# Fitting a minibinder to a helical face of a Dinghuibacter protein

A surface of small alanines and serines, mixed with histidines, methionines and charged side chains, poses an awkward chemical problem. A binder has to cover the nonpolar patches while giving nearby polar groups something to replace the water they lose. Here that surface belonged to a putative membrane protein from Dinghuibacter, or possibly one domain of it.

Target sequence: MKKNFSGVALLLMALVACHGSSGSGDAAAEAPAKQDSSNITGPVSASRGDQDFMSAVAEAGMTEIQASRTAEQMASHPRVKDFATMMVQDHGHWGDELKALAQARNVSLPAAISSSHQAAVNALQKLHEGAFDRHYMAMMVHDHEGAVKDFETAEKTVRDTALLRFLKEKLPMIKMHLDSAMAIGKAL

Starting binder, 63 residues: MDEEIQEEFRKLMKRLEKKLPKKNGEGSPLTEEQYELIFSLYYIFIKNPEKGLKALKKVLKEV

Predicted structure:
């Protein structure tokens, strides 16, 4: 058996755990991602829930980018490589938008992925050829299913109107990522 | 696709993801091997949701 699954799903579940009766035990399963506060010089102008959501989304997006840059190099199937390029591009753009939202609110975002998500990427990097492709697509389905649920929950709890607009714009695109990952995974 | 099977798989996967870290000690993150298991189960589910759910249920009995 295995190391913790505190990857994207665990972080997203911790964010979702704010929906009232949250399980505080999930927060203890993983050390939080390192925050970069060097650019923060004033008071935070976001609720704690909105801060937590922004941090979780930023960290998840960096994880998707890191896994997908690996797939651009290591995947054997051309559809997997093309999907990985889309992941790098889309999550890169969304990460930049999120940085701007956080900066405007003096919210510090993580500078690196969590040790848990690094373990997920490391597990992926040990694989080759078809096994790599299958594992990467399974990871993408797992992570995007979690993201859909977390964004749907956040639509009901996020207070900041620009952040709410951000998540409403990205949710359909996350669903498209999920559908594409499912289709590619099935075809492998 | 049968939405009941998909929802049950996701619920049980969340349960597995909570149980696995406890086997590594209090507050431990998931290991690389545990991620290999999780994504192997997800791949079985992607290919055949009923087989994926069955495999996940079997794993849950063992953890």

All the structures, and every gain, loss or tie, were computed rather than measured. The binder approached the target with two helices and a connecting loop. Each round made one mutation in the parent sequence, meaning the best design up to that point.

## The near end of helix 2

Round 1 tried Q34D, which underperformed the starting sequence in silico. The binder's Q34 had only grazed target K3 and N4, and the aspartate just brushed target F5, with the binder in a different pose. Aspartate adds a charge and is less comfortable in a helix than glutamine, but such faint contacts did not explain the loss.

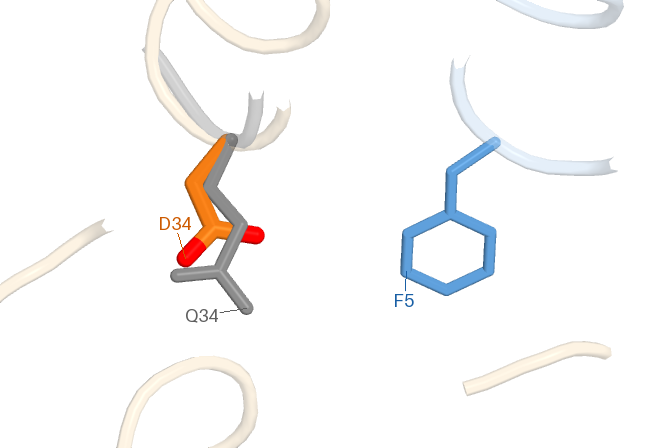
Q34D near target F5, with the old binder laid onto the new pose, the old side chain in gray, the new one in orange and target residues in blue. Throughout, dashed lines are the polar contacts of just the one model drawn; some don't hold up in repeat predictions, and the text doesn't count them.

In round 2, I38S was predicted to bind far more weakly. The isoleucine had rested against target F5, whereas serine hardly reached target A9 and H142. The pose shifted, and helix 1 lost both the salt bridge from binder R10 to target E145 and the hydrogen bond from binder E17 to target H142. A small polar group probably could not supply the nonpolar bulk that held this arrangement together.

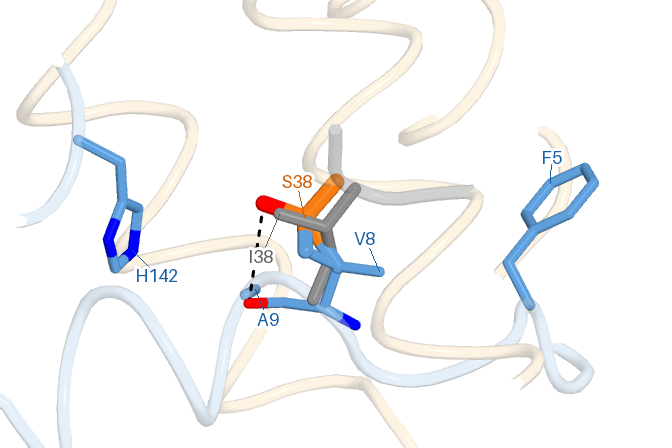
I38S with target F5, V8, A9 and H142.

Y35P, in round 3, gave a much poorer predicted binder. The tyrosine had lain across target N4, F5, G7, S116, A119 and A120, hydrogen bonding to the backbone of G7 and S116. Proline touched only target A120 and A123. As the binder moved, its L30 picked up target S116, but its E32 left target A119. Losing the broad ring likely hurt, and proline, which has no backbone NH, may also have strained the helix.

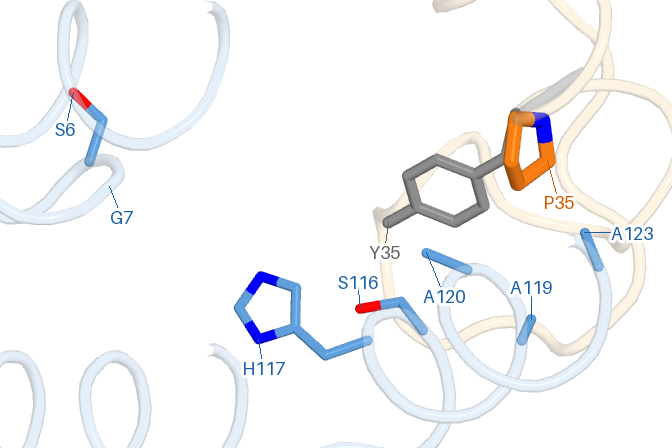
Y35P among target S6, G7, S116, H117, A119, A120 and A123.

Round 4 tested Y35F, and it underperformed by a wide margin in silico. No reliable pose emerged, so there were no new contacts to compare. Phenylalanine differs from tyrosine only by the missing hydroxyl, which suggested that this group helped seat the ring, perhaps through the hydrogen bonds to the target backbone.

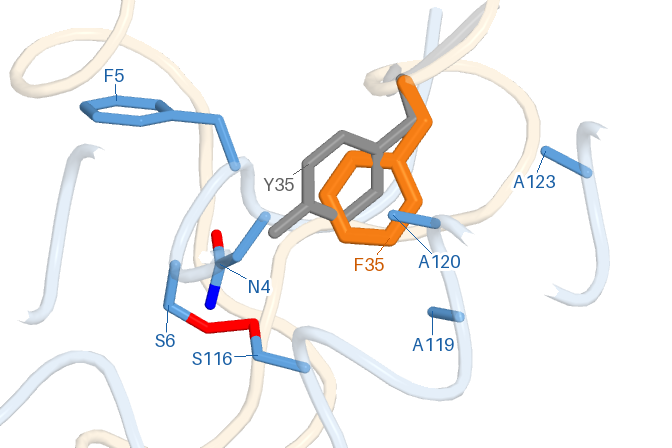
Y35F laid onto the parent's pose, near target N4, F5, S6, S116, A119, A120 and A123.

## Along helix 1

The round 5 mutation, E17V, was predicted to bind much more weakly. The binder's glutamate had leaned on target H142 and hydrogen bonded to it, while valine found no lasting partner and the pose shifted. Valine is short, uncharged and a relatively poor helix former, so it plausibly had no way to stand in for the carboxylate.

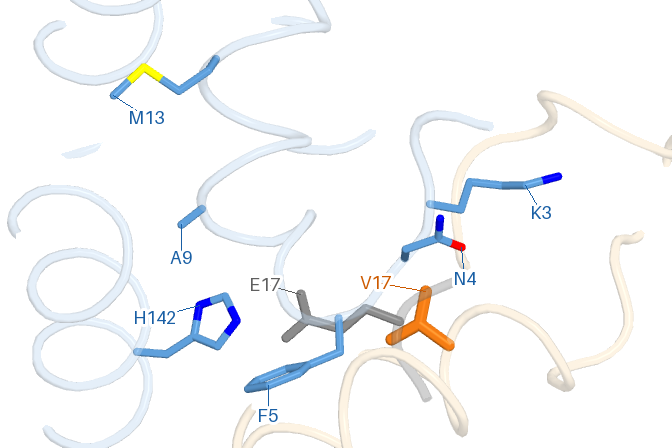
E17V with target K3, N4, F5, A9, M13 and H142.

Round 6 introduced P21A, which outperformed the parent in silico and was carried forward. Neither residue, at the far end of helix 1, held a steady contact with the target. The binder nevertheless resettled, bringing its loop residue P29 against target S115 and giving up the salt bridge between its R10 and target E145. The benefit was presumably indirect, with alanine perhaps letting the helix end and the following loop sit more comfortably.

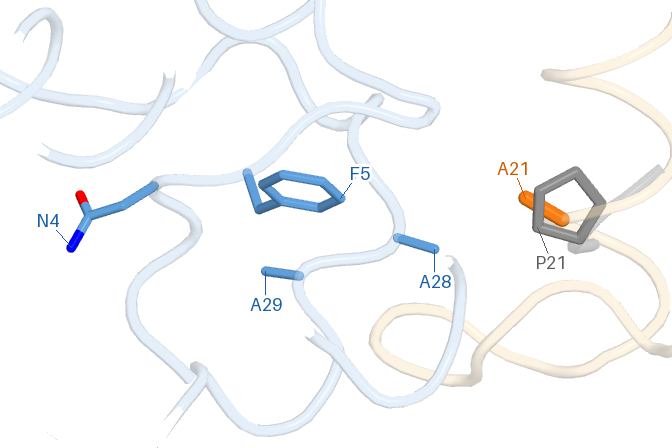
P21A with target N4, F5, A28 and A29.

With Q6Y in round 7, the design became a far poorer predicted binder. In the new parent, binder Q6 hydrogen bonded to target E145. Tyrosine instead lay against target P172, K175 and M176 and hydrogen bonded to target D179, while binder R10 came away from target K149. The large ring may have drawn helix 1 toward another patch at the expense of the overall fit.

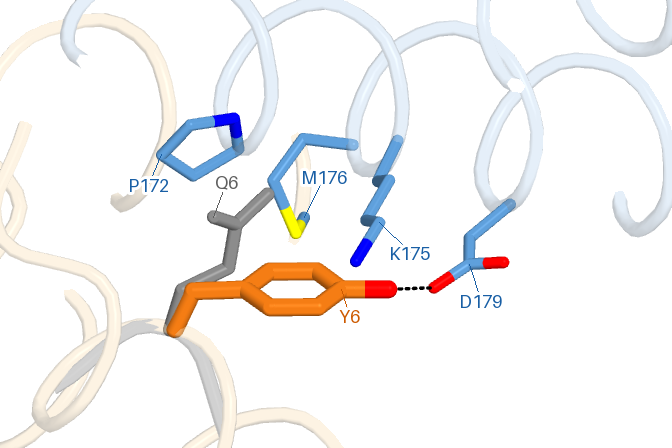
Q6Y beside target P172, K175, M176 and D179, with the old binder laid onto the new pose.

## The start of helix 2 and the start of helix 1

E32L came in round 8 and underperformed heavily in silico. The binder's glutamate had fitted against target A119, N122 and A123, with a hydrogen bond to N122 and a salt bridge to target K126. Leucine touched A123 and K126 but could form neither polar interaction. In the shifted pose, binder P29 also left target S115, and binder F39 left target A120. Nonpolar contact alone seemed a poor trade beside an amide and a lysine.

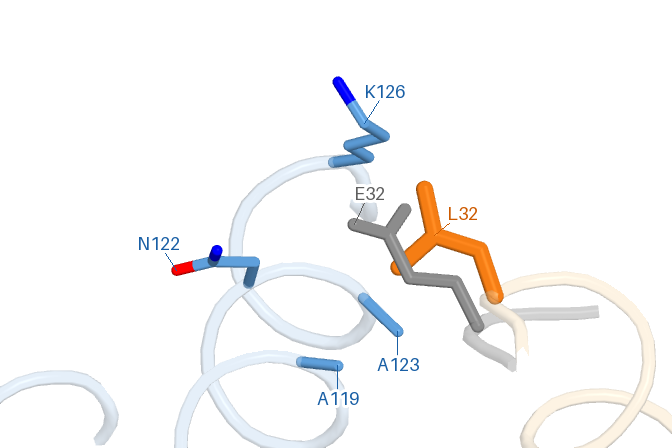
E32L facing target A119, N122, A123 and K126.

Round 9 brought I5T, which left predicted binding essentially unchanged, so the parent stayed. Neither isoleucine nor threonine at this early position in helix 1 engaged the target consistently, which likely explained why the added polarity mattered so little.

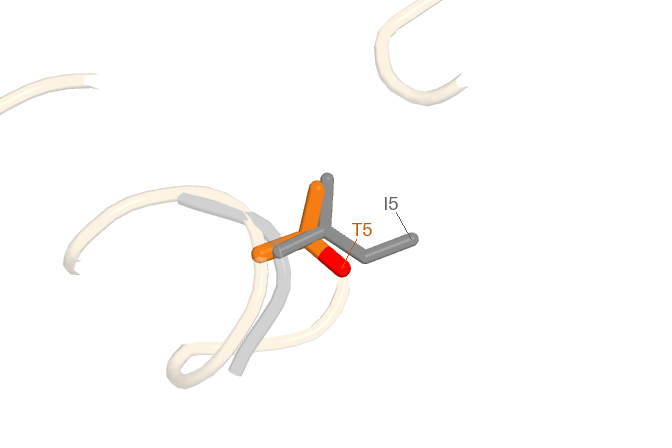
I5T on the binder, with no target residue close enough to draw.

In round 10, R10Y was predicted to bind more tightly, and it became the parent sequence. Having lost its salt bridge in round 6, the binder's arginine had been lying against target K149, one positive charge beside another. Tyrosine rested on both target E145 and K149 in a shifted pose. It probably helped by removing the repulsion and offering a flat surface to the aliphatic stems of those side chains, though the two effects could not be separated.

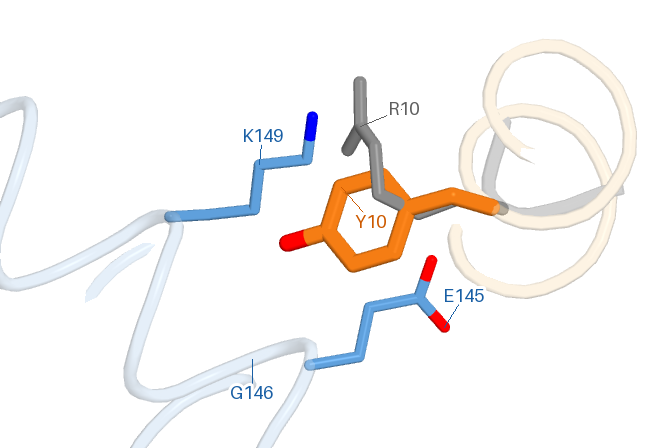
R10Y over target E145, G146 and K149.

## Around the loop

Round 11 repeated Q34D, now alongside P21A and R10Y, and it performed about as well as the parent in silico. Neither glutamine nor aspartate made steady contact with the target, although the pose moved and binder P29 slipped off target S115. The mutation was not kept. Its contrast with round 1 suggested that the cost of a peripheral change depended on the surrounding sequence and pose.

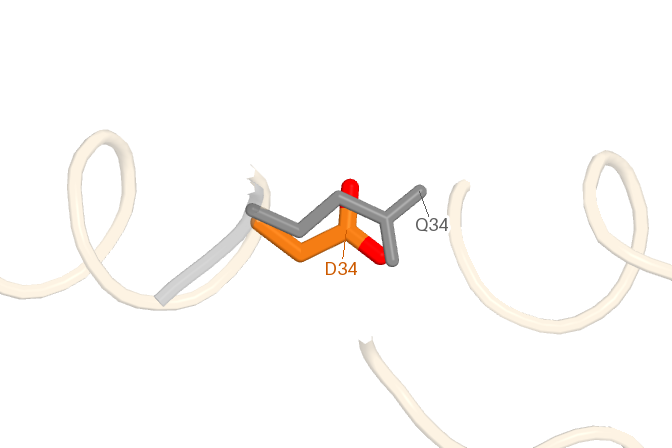
Q34D in the newer parent, with no target residue near enough to show.

P29G, in round 12, was neither a better nor a poorer predicted binder, and the proline was retained. That loop residue had sat against target S115 and S116, whereas glycine only skimmed S116. The binder shifted, and its Y42 lost touch with target A138. These contacts, and the stiffness that proline gives a loop, apparently counted for little here.

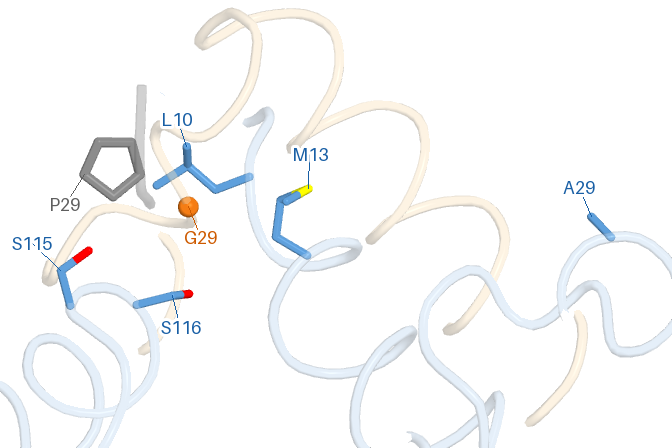
P29G with target L10, M13, A29, S115 and S116.

## Facing the target's H142 and its S116 to L127 stretch

Round 13 made E17K, which was predicted to bind far more weakly. Like the glutamate, the lysine hydrogen bonded to target H142, and the altered pose even brought binder P29 against target E30. A histidine can donate or accept a hydrogen bond, so keeping one need not mean keeping the same interaction. The reversed charge or the longer reach may have been the trouble.

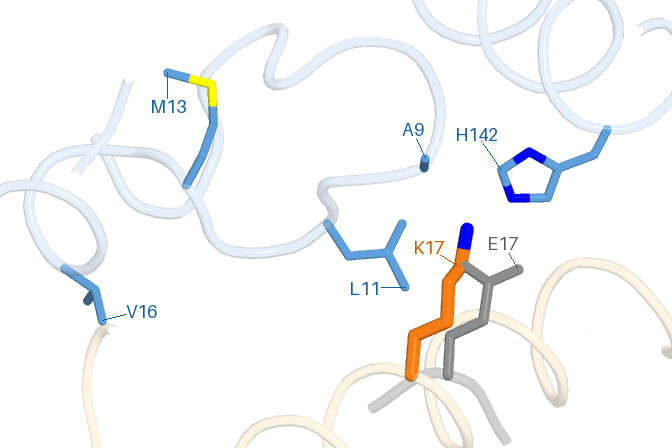
E17K with target A9, L11, M13, V16 and H142.

In round 14, Y35W proved a much poorer predicted binder. The parent's tyrosine covered target S116, A119 and A120, by now without its earlier backbone hydrogen bonds. Tryptophan lay against target A123 and K126 instead, and the move broke the hydrogen bond from binder E32 to target N122 and the salt bridge from binder E36 to target K126. The larger ring probably did not fit the tyrosine's place. With proline and phenylalanine also faring badly, both shape and polarity seemed to matter.

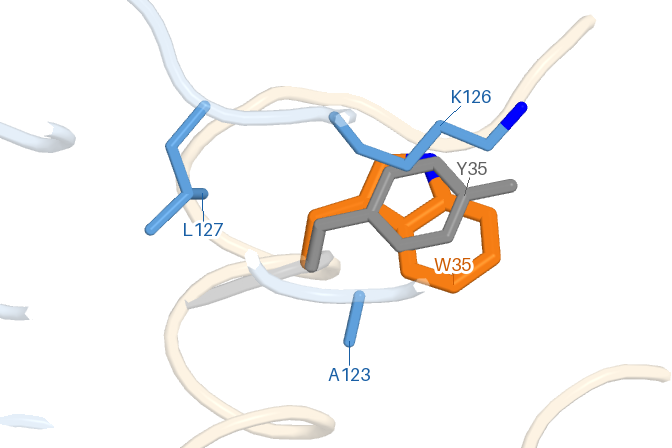
Y35W near target A123, K126 and L127, with the old binder laid onto the new pose.

Round 15 tried E17Q, and it underperformed the parent sharply in silico. Glutamine preserved a hydrogen bond to target H142, but the pose shifted and binder E36 lost its salt bridge to target K126. Glutamine is nearly the same size as glutamate, so the negative charge was the likeliest missing feature. That reading also fitted valine and lysine, although the contacts did not reveal why the charge mattered so much.

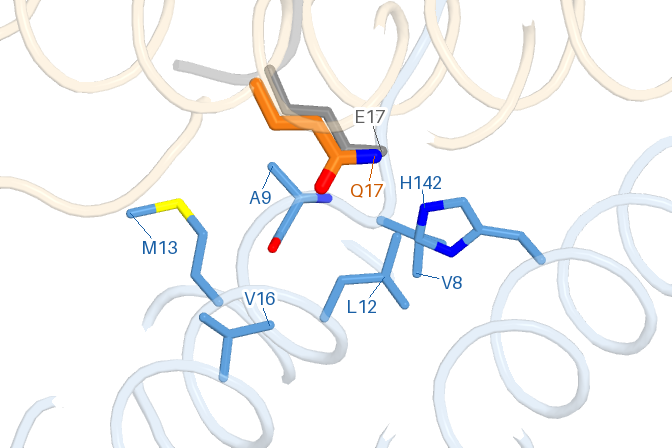
E17Q with target V8, A9, L12, M13, V16 and H142.

E36M, in round 16, was predicted to bind about as tightly as the parent and was not adopted. The binder's glutamate had formed a salt bridge with target K126, while methionine settled against target A123 and L127. The new nonpolar contact may have offset the lost ion pair, particularly since binder E32 remained available to the same lysine.

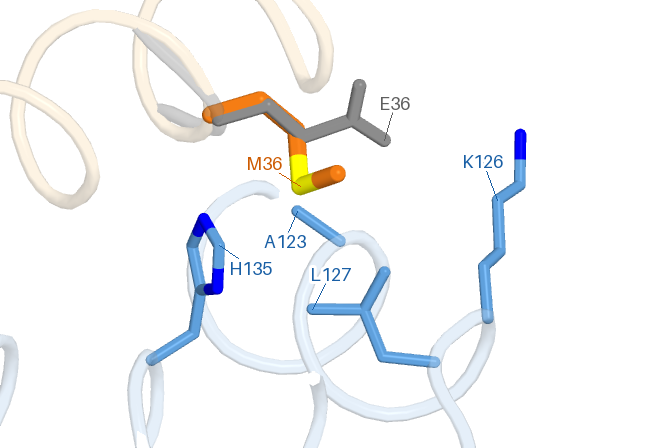
E36M beside target A123, K126, L127 and H135.

## The whole interface

The best design carried P21A and R10Y. It outperformed the starting sequence in silico, and its interface was modelled with confidence.

Final binder: MDEEIQEEFYKLMKRLEKKLAKKNGEGSPLTEEQYELIFSLYYIFIKNPEKGLKALKKVLKEV

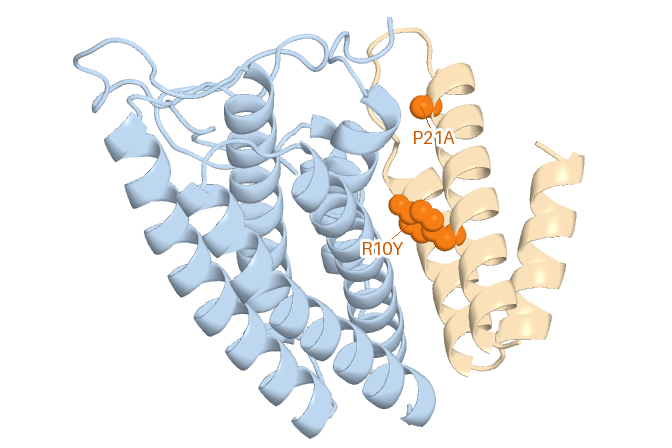
The final complex, with the target in pale blue, the binder in pale orange and the mutated side chains A21 and Y10 as orange spheres.

Helix 2 supplied most of the modelled interface. Binder F39 lay among target A120, H135, A138, M139 and H142, and binder Y42 covered target A138, V141 and H142 while hydrogen bonding to target E145. Further along, binder Y43 met target R134, I46 met target A138, V141, G185 and K186, and K47 hydrogen bonded to the backbone of target K186. Helix 1 added a salt bridge from binder E7 to target K149. None of these binder positions was mutated, so their importance was inferred from contacts alone.

Among the positions tested, the predictions favored tyrosine at binder 35, over target S116, A119 and A120, and nonpolar isoleucine over serine at binder 38. They favored glutamate at binder 17, facing target H142, and at binder 32, facing target N122 and K126. Tyrosine was preferred to arginine at binder 10, beside target K149, and alanine to proline at binder 21. Binder positions 5, 29 and 36 tolerated the substitutions tried, as did 34 in the later parent. The predictions argued against removing the carboxylate at 17 or 32, trimming or enlarging the ring at 35, and putting a bulky tyrosine at 6, even when the replacement kept a hydrogen bond or found new contacts.